The target is a DUF1840 domain-containing protein from Gammaproteobacteria.

Target sequence: MVTFKTNSHRNIDMFTGDAHAMLKLMGLSTTVPSALRAEDVPAALERLQQAIENIQTPPQTMEPDEAEEEGDEADKPIALKTRAEPLIGLLATAARANEHVIWE

Starting binder, a nanobody numbered sequentially along its chain: QVQLVESGGGLVQPGGSLRLSCAASGFTLRRYFMYWVRQAPGKGPEWLSHMQPFTGSAKYTDSVKGRFTISRDNAKNTLYLQMNSLKPDDTAVYYCVAESFTSRGVEYWGQGTQVTVSS

Folding the sequences together gives this model.
């Protein structure tokens, strides 16, 4: 379990695997505990949002309907976006408030 | 309750070295953004170096990069600034600063230690 914290938002808890995935999408190391300076929060947020959008847009040669397993593989992009939303909210709040973020 | 106490300043010749210490009490130093700031006579404050919580990753302003090294001893709850190749322009009062990890502008300052670089 990894907890993301900033002053103006409630804490966001994630399973360690999800936290590592989010950190990689933000272009950050998966070292825990760690921190992100307020000045670096907007770029990290943008990288995360962009990465989530790219996952939501499958290649044109892949049809999402029946070309793949409809179970776990079809649900992963939606589940990842859903799991990222609380962290995106925390990062957006920190960016607007010019606050540091830590996770541990 | 939060307290930062700098020490290790003094008079040194150009080209010399000094090691500043900052003993922290009332908080766990590794959980804060830590800074060294100096103020020379007639100048505004200059933020020389910072160290991230936990990992201890450090950055430096160009004027001291390669000459100064910020470091941390978590067991002693103490921050250091190793200053090498000192120049007369490094003459200043040096401050240790701790910043809350959740809010910019909430800073705790030490009282400072004087460094004088002169022949």
């Amino acid at each position: 379990m990894v907890t993301f914290k900033t002053n103006s938002h409630r804490n966001i808890d994630m399973f360690t695997g999800d936290a590592h995935a989010m950190l990689k999408l933000m272009g950050l190391s998966t070292t825990v505990p760690s921190a992100l300076r307020a000045e670096d929060v907007p770029a990290a947020l943008e990288r995360l949002q962009q990465a989530i959008e790219n996952i939501q847009t499958p290649p044109q040669t892949m049809e999402p309907d029946e070309a793949e397993e409809e179970g776990d593989e079809a649900d992963k992009p939606i589940a990842l976006k859903t799991r990222a939303e609380p962290l995106i909210g925390l990062l957006a709040t920190a960016a607007r408030a010019n606050e540091h973020v830590i996770w541990e | 309750q939060v307290q930062l106490v700098e020490s290790g300043g003094g008079l040194v010749q150009p080209g010399g070295s000094l090691r500043l210490s900052c003993a922290a009490s009332g908080f766990t130093l590794r959980r804060y953004f830590m800074y060294w700031v100096r103020q020379a006579p007639g100048k505004g404050p200059e933020w020389l170096s910072h160290m991230q919580p936990f990992t201890g990753s450090a950055k430096y302003t160009d004027s001291v990069k390669g000459r100064f090294t910020i470091s941390r001893d978590n067991a002693k709850n103490t921050l250091y600034l190793q200053m090498n190749s000192l120049k007369p322009d490094d003459t200043a009062v040096y401050y240790c600063v701790a910043e809350s990890f959740t809010s910019r502008g909430v800073e705790y300052w030490g009282q400072g230690t004087q460094v004088t670089v002169s022949s």

All structures and outcomes here are computed predictions of the binding interface, not measurements.

## Design 1: Gln52Glu

Problem: The reference, meaning the best design so far, is the starting binder. It has no reliably predicted pose, so the contacts of its CDR2 residue Gln52 are unknown. Is Gln52Glu predicted to be better, worse or a tie?

Solution: A tie. The pose remains uncertain with the added negative charge, and the reference stays.

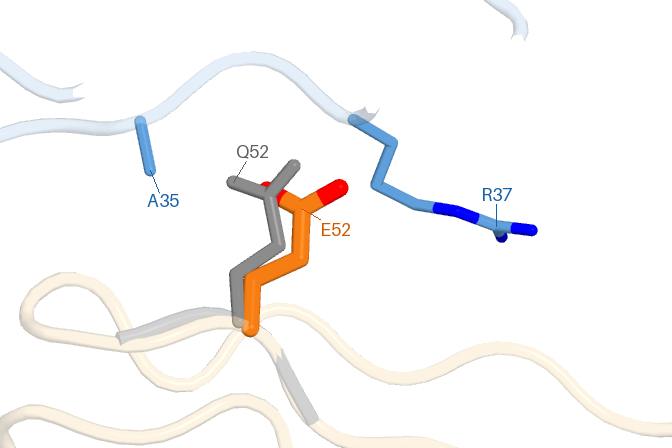
Gln52Glu with target Ala35 and Arg37, showing the old side chain in gray, the new one in orange and target residues in blue. The close-ups each come from a single predicted structure, whose polar contacts are dashed; only those that persist from model to model count as bonds in the text.

## Design 2: Phe33Gln

Problem: Binder Phe33, in CDR1, has no established contacts. Is the Phe33Gln variant predicted to bind more tightly than the reference?

Solution: No, less tightly. Losing the aromatic ring may matter, but neither pose is dependable enough to show why.

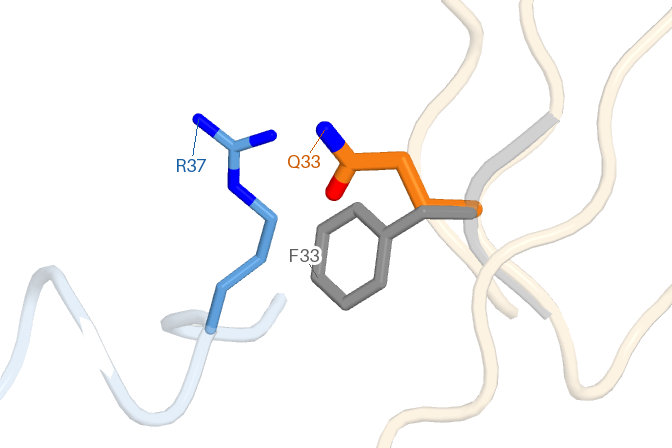
Phe33Gln with target Arg37, the old binder laid onto the new pose.

## Design 3: Arg31Gln

Problem: The partners of binder Arg31, also in CDR1, are unknown. Does Arg31Gln strengthen predicted binding?

Solution: No, it weakens it. The positive charge may be useful, though the variant has no reliable pose to confirm this.

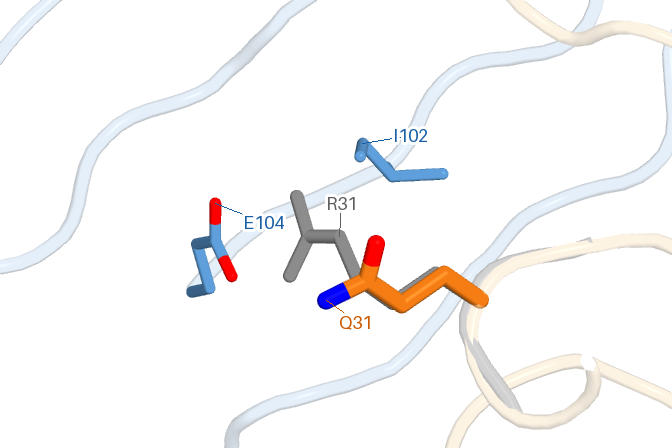
Arg31Gln with target Ile102 and Glu104.

## Design 4: His50Gly

Problem: Binder His50, in CDR2, cannot yet be placed against the target. Is His50Gly predicted to be better, worse or a tie?

Solution: Worse. Glycine removes the side chain and loosens the backbone. Either could be costly, and the pose is too uncertain to tell.

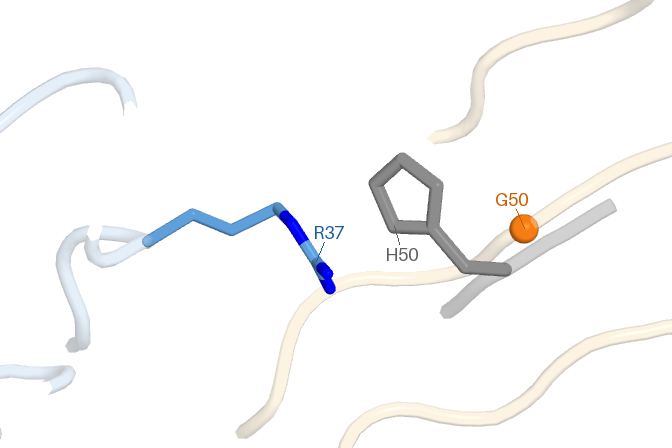
His50Gly with target Arg37.

## Design 5: Ser103Tyr

Problem: Binder Ser103, in CDR3, has no known partner. Is the Ser103Tyr variant predicted to bind more tightly?

Solution: No, about as tightly. The large ring does not settle the pose, and the reference keeps serine.

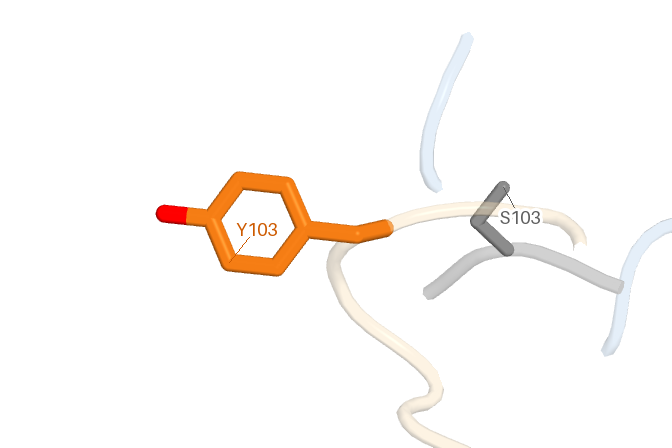
Ser103Tyr, the old binder laid onto the new pose, with no target residue close enough to draw.

## Design 6: Phe33Leu

Problem: The contacts of binder Phe33 are still unknown. Does Phe33Leu, which keeps the position hydrophobic, strengthen predicted binding?

Solution: No, it weakens it, and the pose stays unresolved. Since both glutamine and leucine fall short, the ring's size or shape may matter beyond its hydrophobicity.

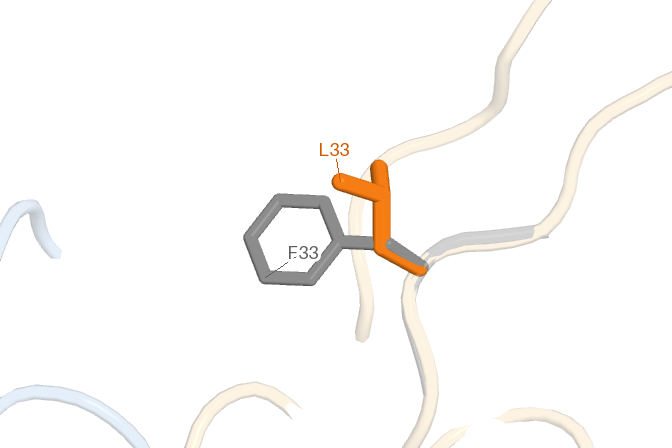
Phe33Leu, the old binder laid onto the new pose, with no target residue near enough to show.

## Design 7: Arg104Asn

Problem: Binder Arg104, in CDR3, has no dependable contacts. Is Arg104Asn predicted to be better, worse or a tie?

Solution: A tie, again without a trustworthy pose. The long, charged side chain seems unimportant at this stage, though the reference retains it.

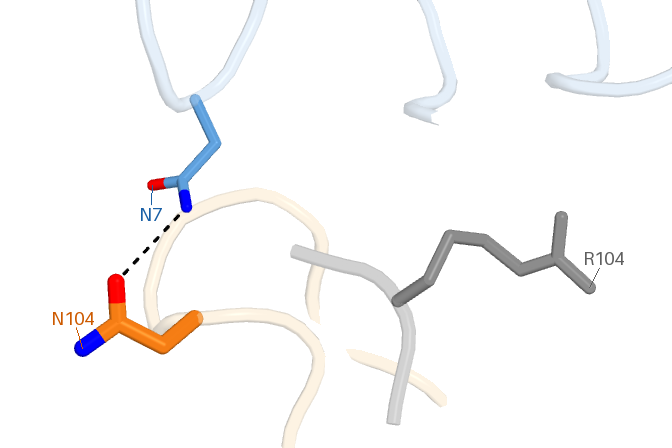
Arg104Asn with target Asn7, the old binder laid onto the new pose.

## Design 8: Ser103Gln

Problem: Binder Ser103 still has no assigned partner. Is the Ser103Gln variant predicted to bind more tightly?

Solution: No, about as tightly. Like tyrosine, this longer polar side chain leaves the pose uncertain, and the starting binder remains the reference.

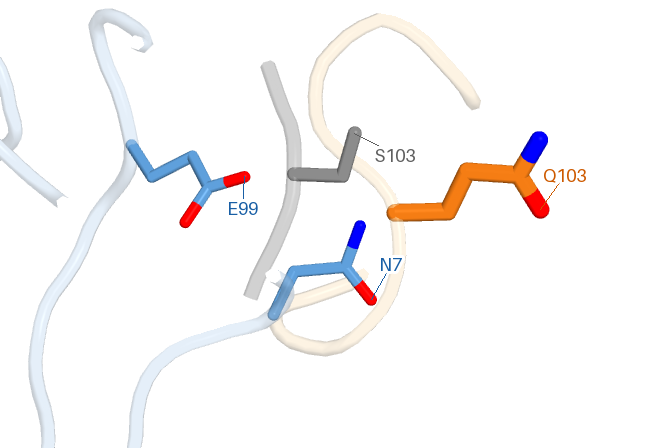
Ser103Gln with target Asn7 and Glu99.

## Design 9: Thr102Ala

Problem: What binder Thr102 touches from CDR3 is unknown. Does Thr102Ala strengthen predicted binding?

Solution: Yes, it strengthens it, and this design becomes the reference. A credible pose emerges, in which Ala102 only grazes target Asn7. So faint a contact hardly explains the gain. Removing threonine's branched side chain may let the loop sit more comfortably.

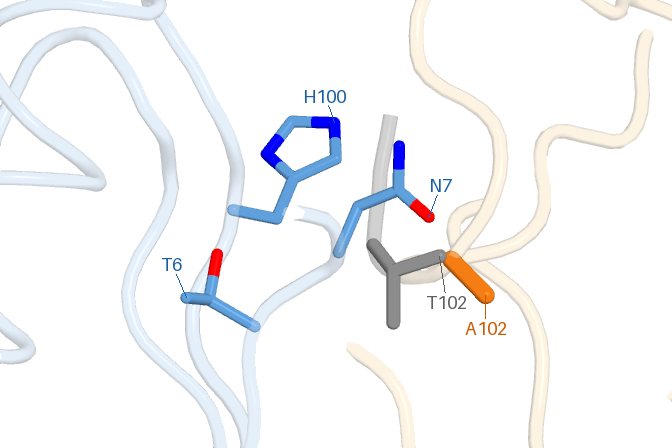
Thr102Ala with target Thr6, Asn7 and His100.

## Design 10: Gln52Leu

Problem: In the new reference, binder Gln52 hydrogen-bonds to the backbone of target Ala35. Is Gln52Leu predicted to be better, worse or a tie?

Solution: Far better, so Leu52 joins Ala102 in the reference. Leucine gives up the hydrogen bond and packs against target Arg37, while binder Phe33 gains contact with target Ile102. Arginine has a hydrocarbon stem below its charged tip, and covering that stem is plausibly worth more than the lost bond.

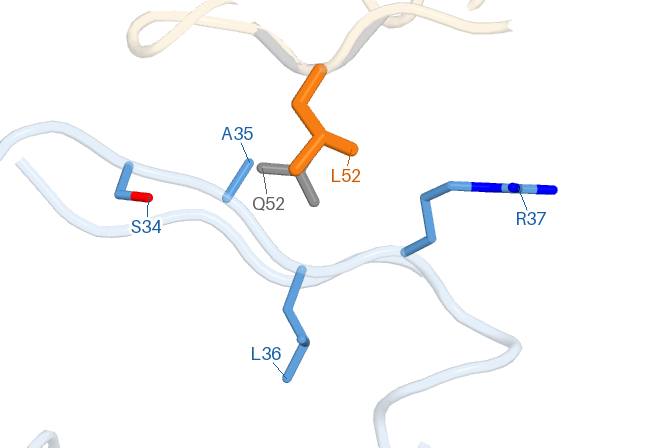
Gln52Leu with target Ser34, Ala35, Leu36 and Arg37.

## Design 11: Arg31Tyr

Problem: Binder Arg31 forms a salt bridge with target Glu104 but also lies near the like charge of target Lys5. Is the Arg31Tyr variant predicted to bind more tightly?

Solution: No, far less tightly. Tyrosine finds no lasting contact with the target. The salt bridge apparently outweighs any repulsion from Lys5, which also fits the earlier loss with neutral glutamine.

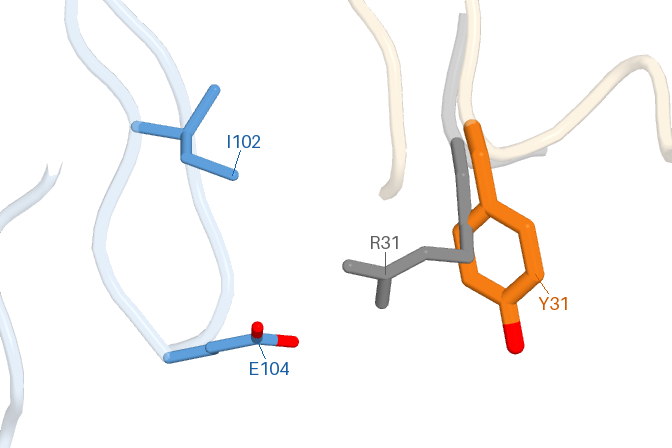
Arg31Tyr with target Ile102 and Glu104.

## Design 12: Ser100Met

Problem: Binder Ser100, in CDR3, makes no persistent contact with the target. Does Ser100Met strengthen predicted binding?

Solution: No, it weakens it greatly. Methionine makes no persistent contact either, so contacts do not explain the loss. A small residue may be needed to preserve the loop's shape between binder Glu99 and Phe101.

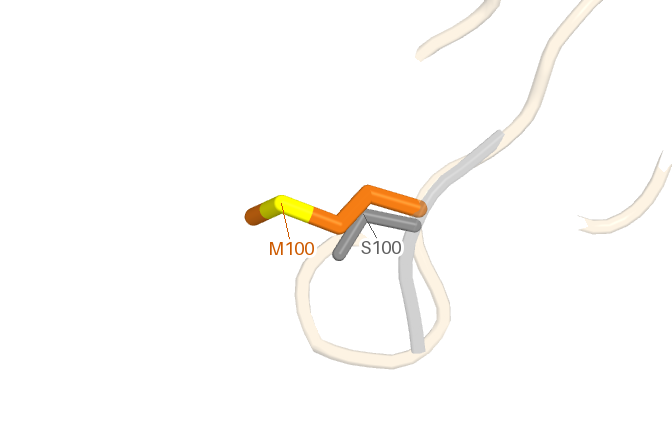
Ser100Met, with no target residue close enough to draw.

## Design 13: Glu99Tyr

Problem: Binder Glu99, in CDR3, hydrogen-bonds to target His100. Is Glu99Tyr predicted to be better, worse or a tie?

Solution: Far worse, and the binder no longer has a reliable pose. A carboxylate is a good partner for histidine, and the bulkier, neutral tyrosine probably cannot reproduce that pairing in the same space.

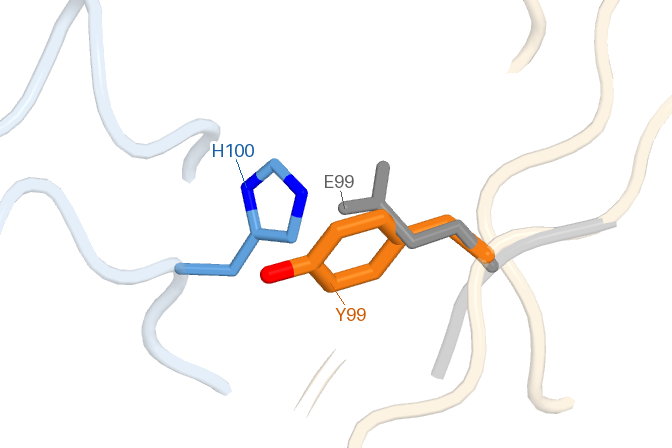
Glu99Tyr with target His100, the variant laid onto the reference's pose.

## Design 14: Phe33Arg

Problem: Binder Phe33 now rests against target Ala35, Arg37, His100 and Ile102. Is the Phe33Arg variant predicted to bind more tightly?

Solution: No, far less tightly, and the pose becomes uncertain. As with the earlier replacements, the likely cost is losing a flat ring that fits among these residues. A positive charge beside target Arg37 may add to the penalty.

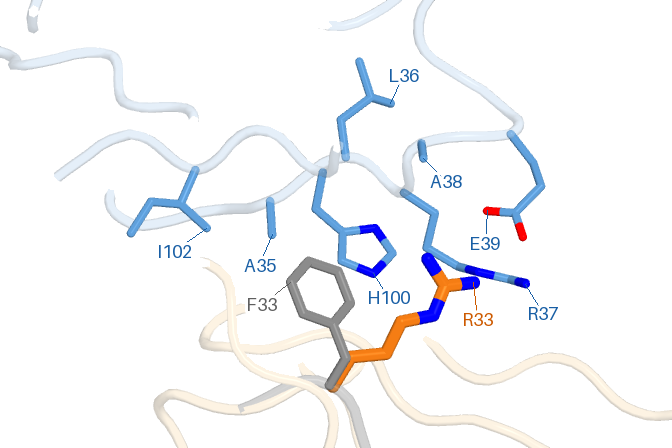
Phe33Arg, laid onto the reference's pose, with target residues including Ala35, Arg37, His100 and Ile102.

## Design 15: His50Trp

Problem: Binder His50 both hydrogen-bonds to target Arg37 and packs against it. Does His50Trp strengthen predicted binding?

Solution: No, it weakens it greatly. Tryptophan still lies against Arg37, but the hydrogen bond is gone, and binder Thr55 loses contact with target Ser34. The larger ring may push CDR2 out of place. With glycine also worse, this site seems to favor a medium-sized side chain that can hydrogen-bond.

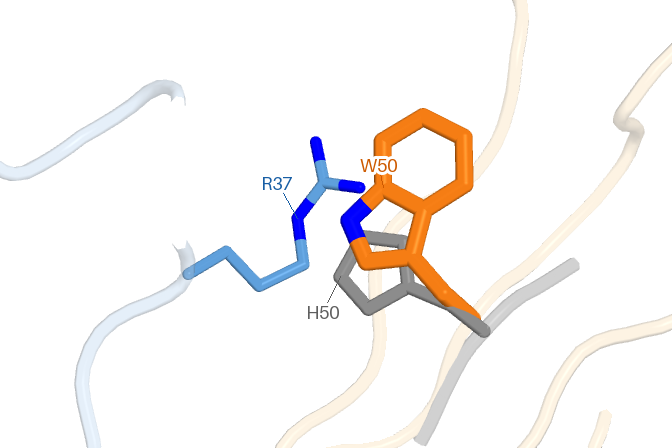
His50Trp with target Arg37.

## Design 16: Leu52Glu

Problem: Binder Leu52 packs against the positively charged target Arg37. Is Leu52Glu predicted to be better, worse or a tie?

Solution: Far worse. Glutamate forms no salt bridge and only brushes target Ala35 and Arg37. Binder Phe33 loses its packing with target Ala35 and Ile102, as does binder Thr55 with target Ser34. Glutamate ties with glutamine in the starting binder, and both trail leucine here, suggesting that nonpolar packing matters more than opposite charge.

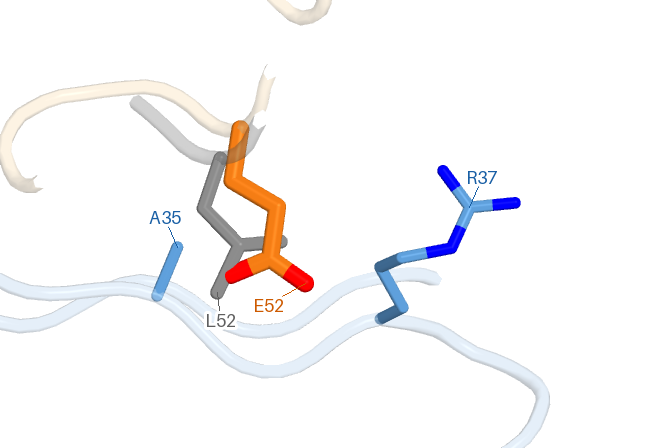
Leu52Glu with target Ala35 and Arg37.

## Design 17: Phe101Trp

Problem: Binder Phe101, in CDR3, sits against target Lys5, Thr6 and Ile102. Is the Phe101Trp variant predicted to bind more tightly?

Solution: Yes, more tightly, and Trp101 is carried forward with Leu52 and Ala102. Tryptophan touches the same target residues, and its broader ring probably covers them more fully. The gain comes even though binder Phe33 loses contact with target Ile102.

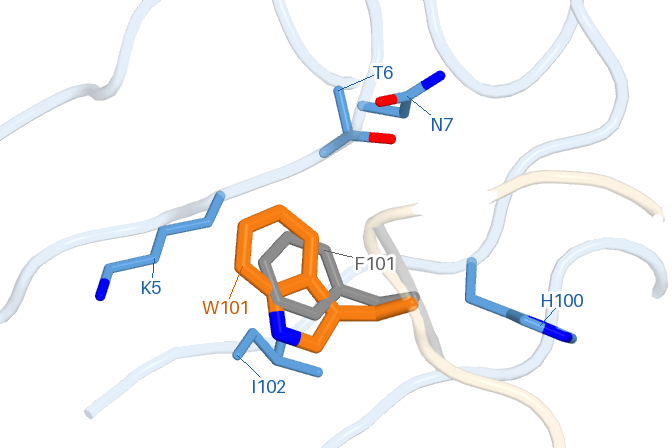
Phe101Trp with target Lys5, Thr6, Asn7, His100 and Ile102.

## Design 18: Phe33Leu

Problem: With Trp101 in place, binder Phe33 contacts target Ala35, Arg37 and His100. Does Phe33Leu strengthen predicted binding in this setting?

Solution: No, it weakens it greatly, leaving no dependable pose. The direction matches the result in the starting binder. Leucine's smaller, branched side chain probably cannot span the surface that the ring covers.

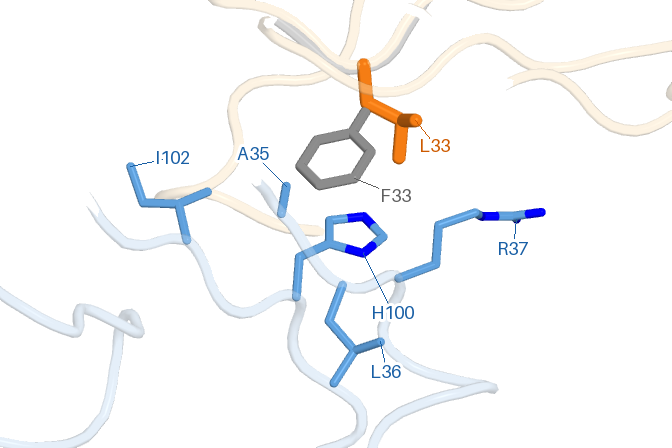
Phe33Leu with target Ala35, Leu36, Arg37, His100 and Ile102.

## Design 19: Arg104Lys

Problem: Binder Arg104 hydrogen-bonds to the backbone of target Asn98 and packs against target Glu99. Is Arg104Lys predicted to be better, worse or a tie?

Solution: A tie, so the reference keeps arginine. Lysine preserves the packing on target Glu99 and bonds to the backbone of target Ala97 instead, while binder Phe33 regains target Ile102. One backbone partner seems as good as the other. The earlier tie with asparagine also suggests tolerance, though it lacks a reliable pose.

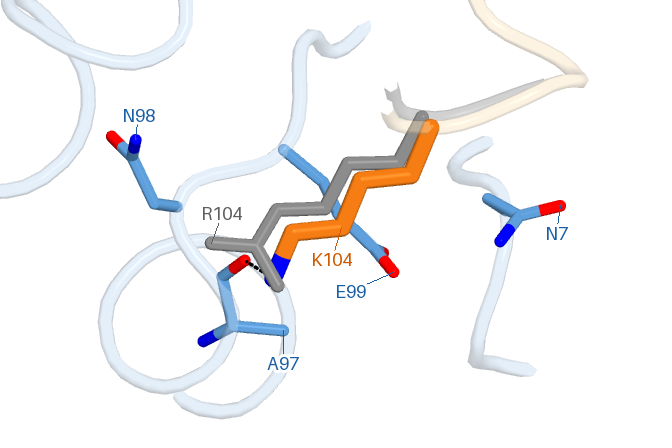
Arg104Lys with target Asn7, Ala97, Asn98 and Glu99.

## What the predictions favor

The best design is Design 17, which carries Gln52Leu + Phe101Trp + Thr102Ala. It has a confidently modelled interface and is predicted to bind far better than the starting binder.

Its sequence: QVQLVESGGGLVQPGGSLRLSCAASGFTLRRYFMYWVRQAPGKGPEWLSHMLPFTGSAKYTDSVKGRFTISRDNAKNTLYLQMNSLKPDDTAVYYCVAESWASRGVEYWGQGTQVTVSS

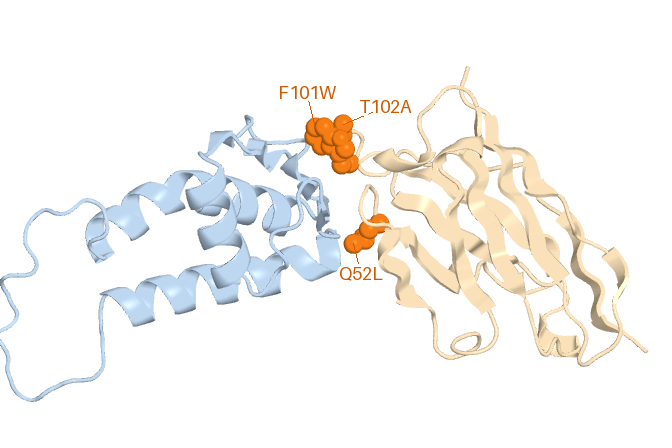
The whole final complex, with the target in pale blue, the binder in pale orange and the side chains that differ from the start as orange spheres.

The predictions favor a binder that covers the target's strand residues with nonpolar side chains. Binder position 33 prefers phenylalanine, against target Ala35, Arg37 and His100. Position 52 prefers leucine, against target Arg37, and position 101 prefers tryptophan, over target Lys5, Thr6 and Ile102. Binder Pro53, Phe54 and Thr55 extend the packing across target Pro33, Ser34, Ala35 and Ile102, although no substitution tests them.

Specific polar pairs appear to anchor this surface: binder Arg31 with target Glu104, binder His50 with target Arg37, and binder Glu99 with target His100. In the binder's CDR3, the small Ser100 and Ala102 are favored despite making little or no contact. Positions 103 and 104 look more forgiving, though the evidence for 103 comes only from uncertain poses.

The predictions argue against removing the ring at binder position 33, putting a polar or charged residue at 52, adding bulk at 100, or trading the polar anchors at 31, 50 and 99 for large aromatic side chains.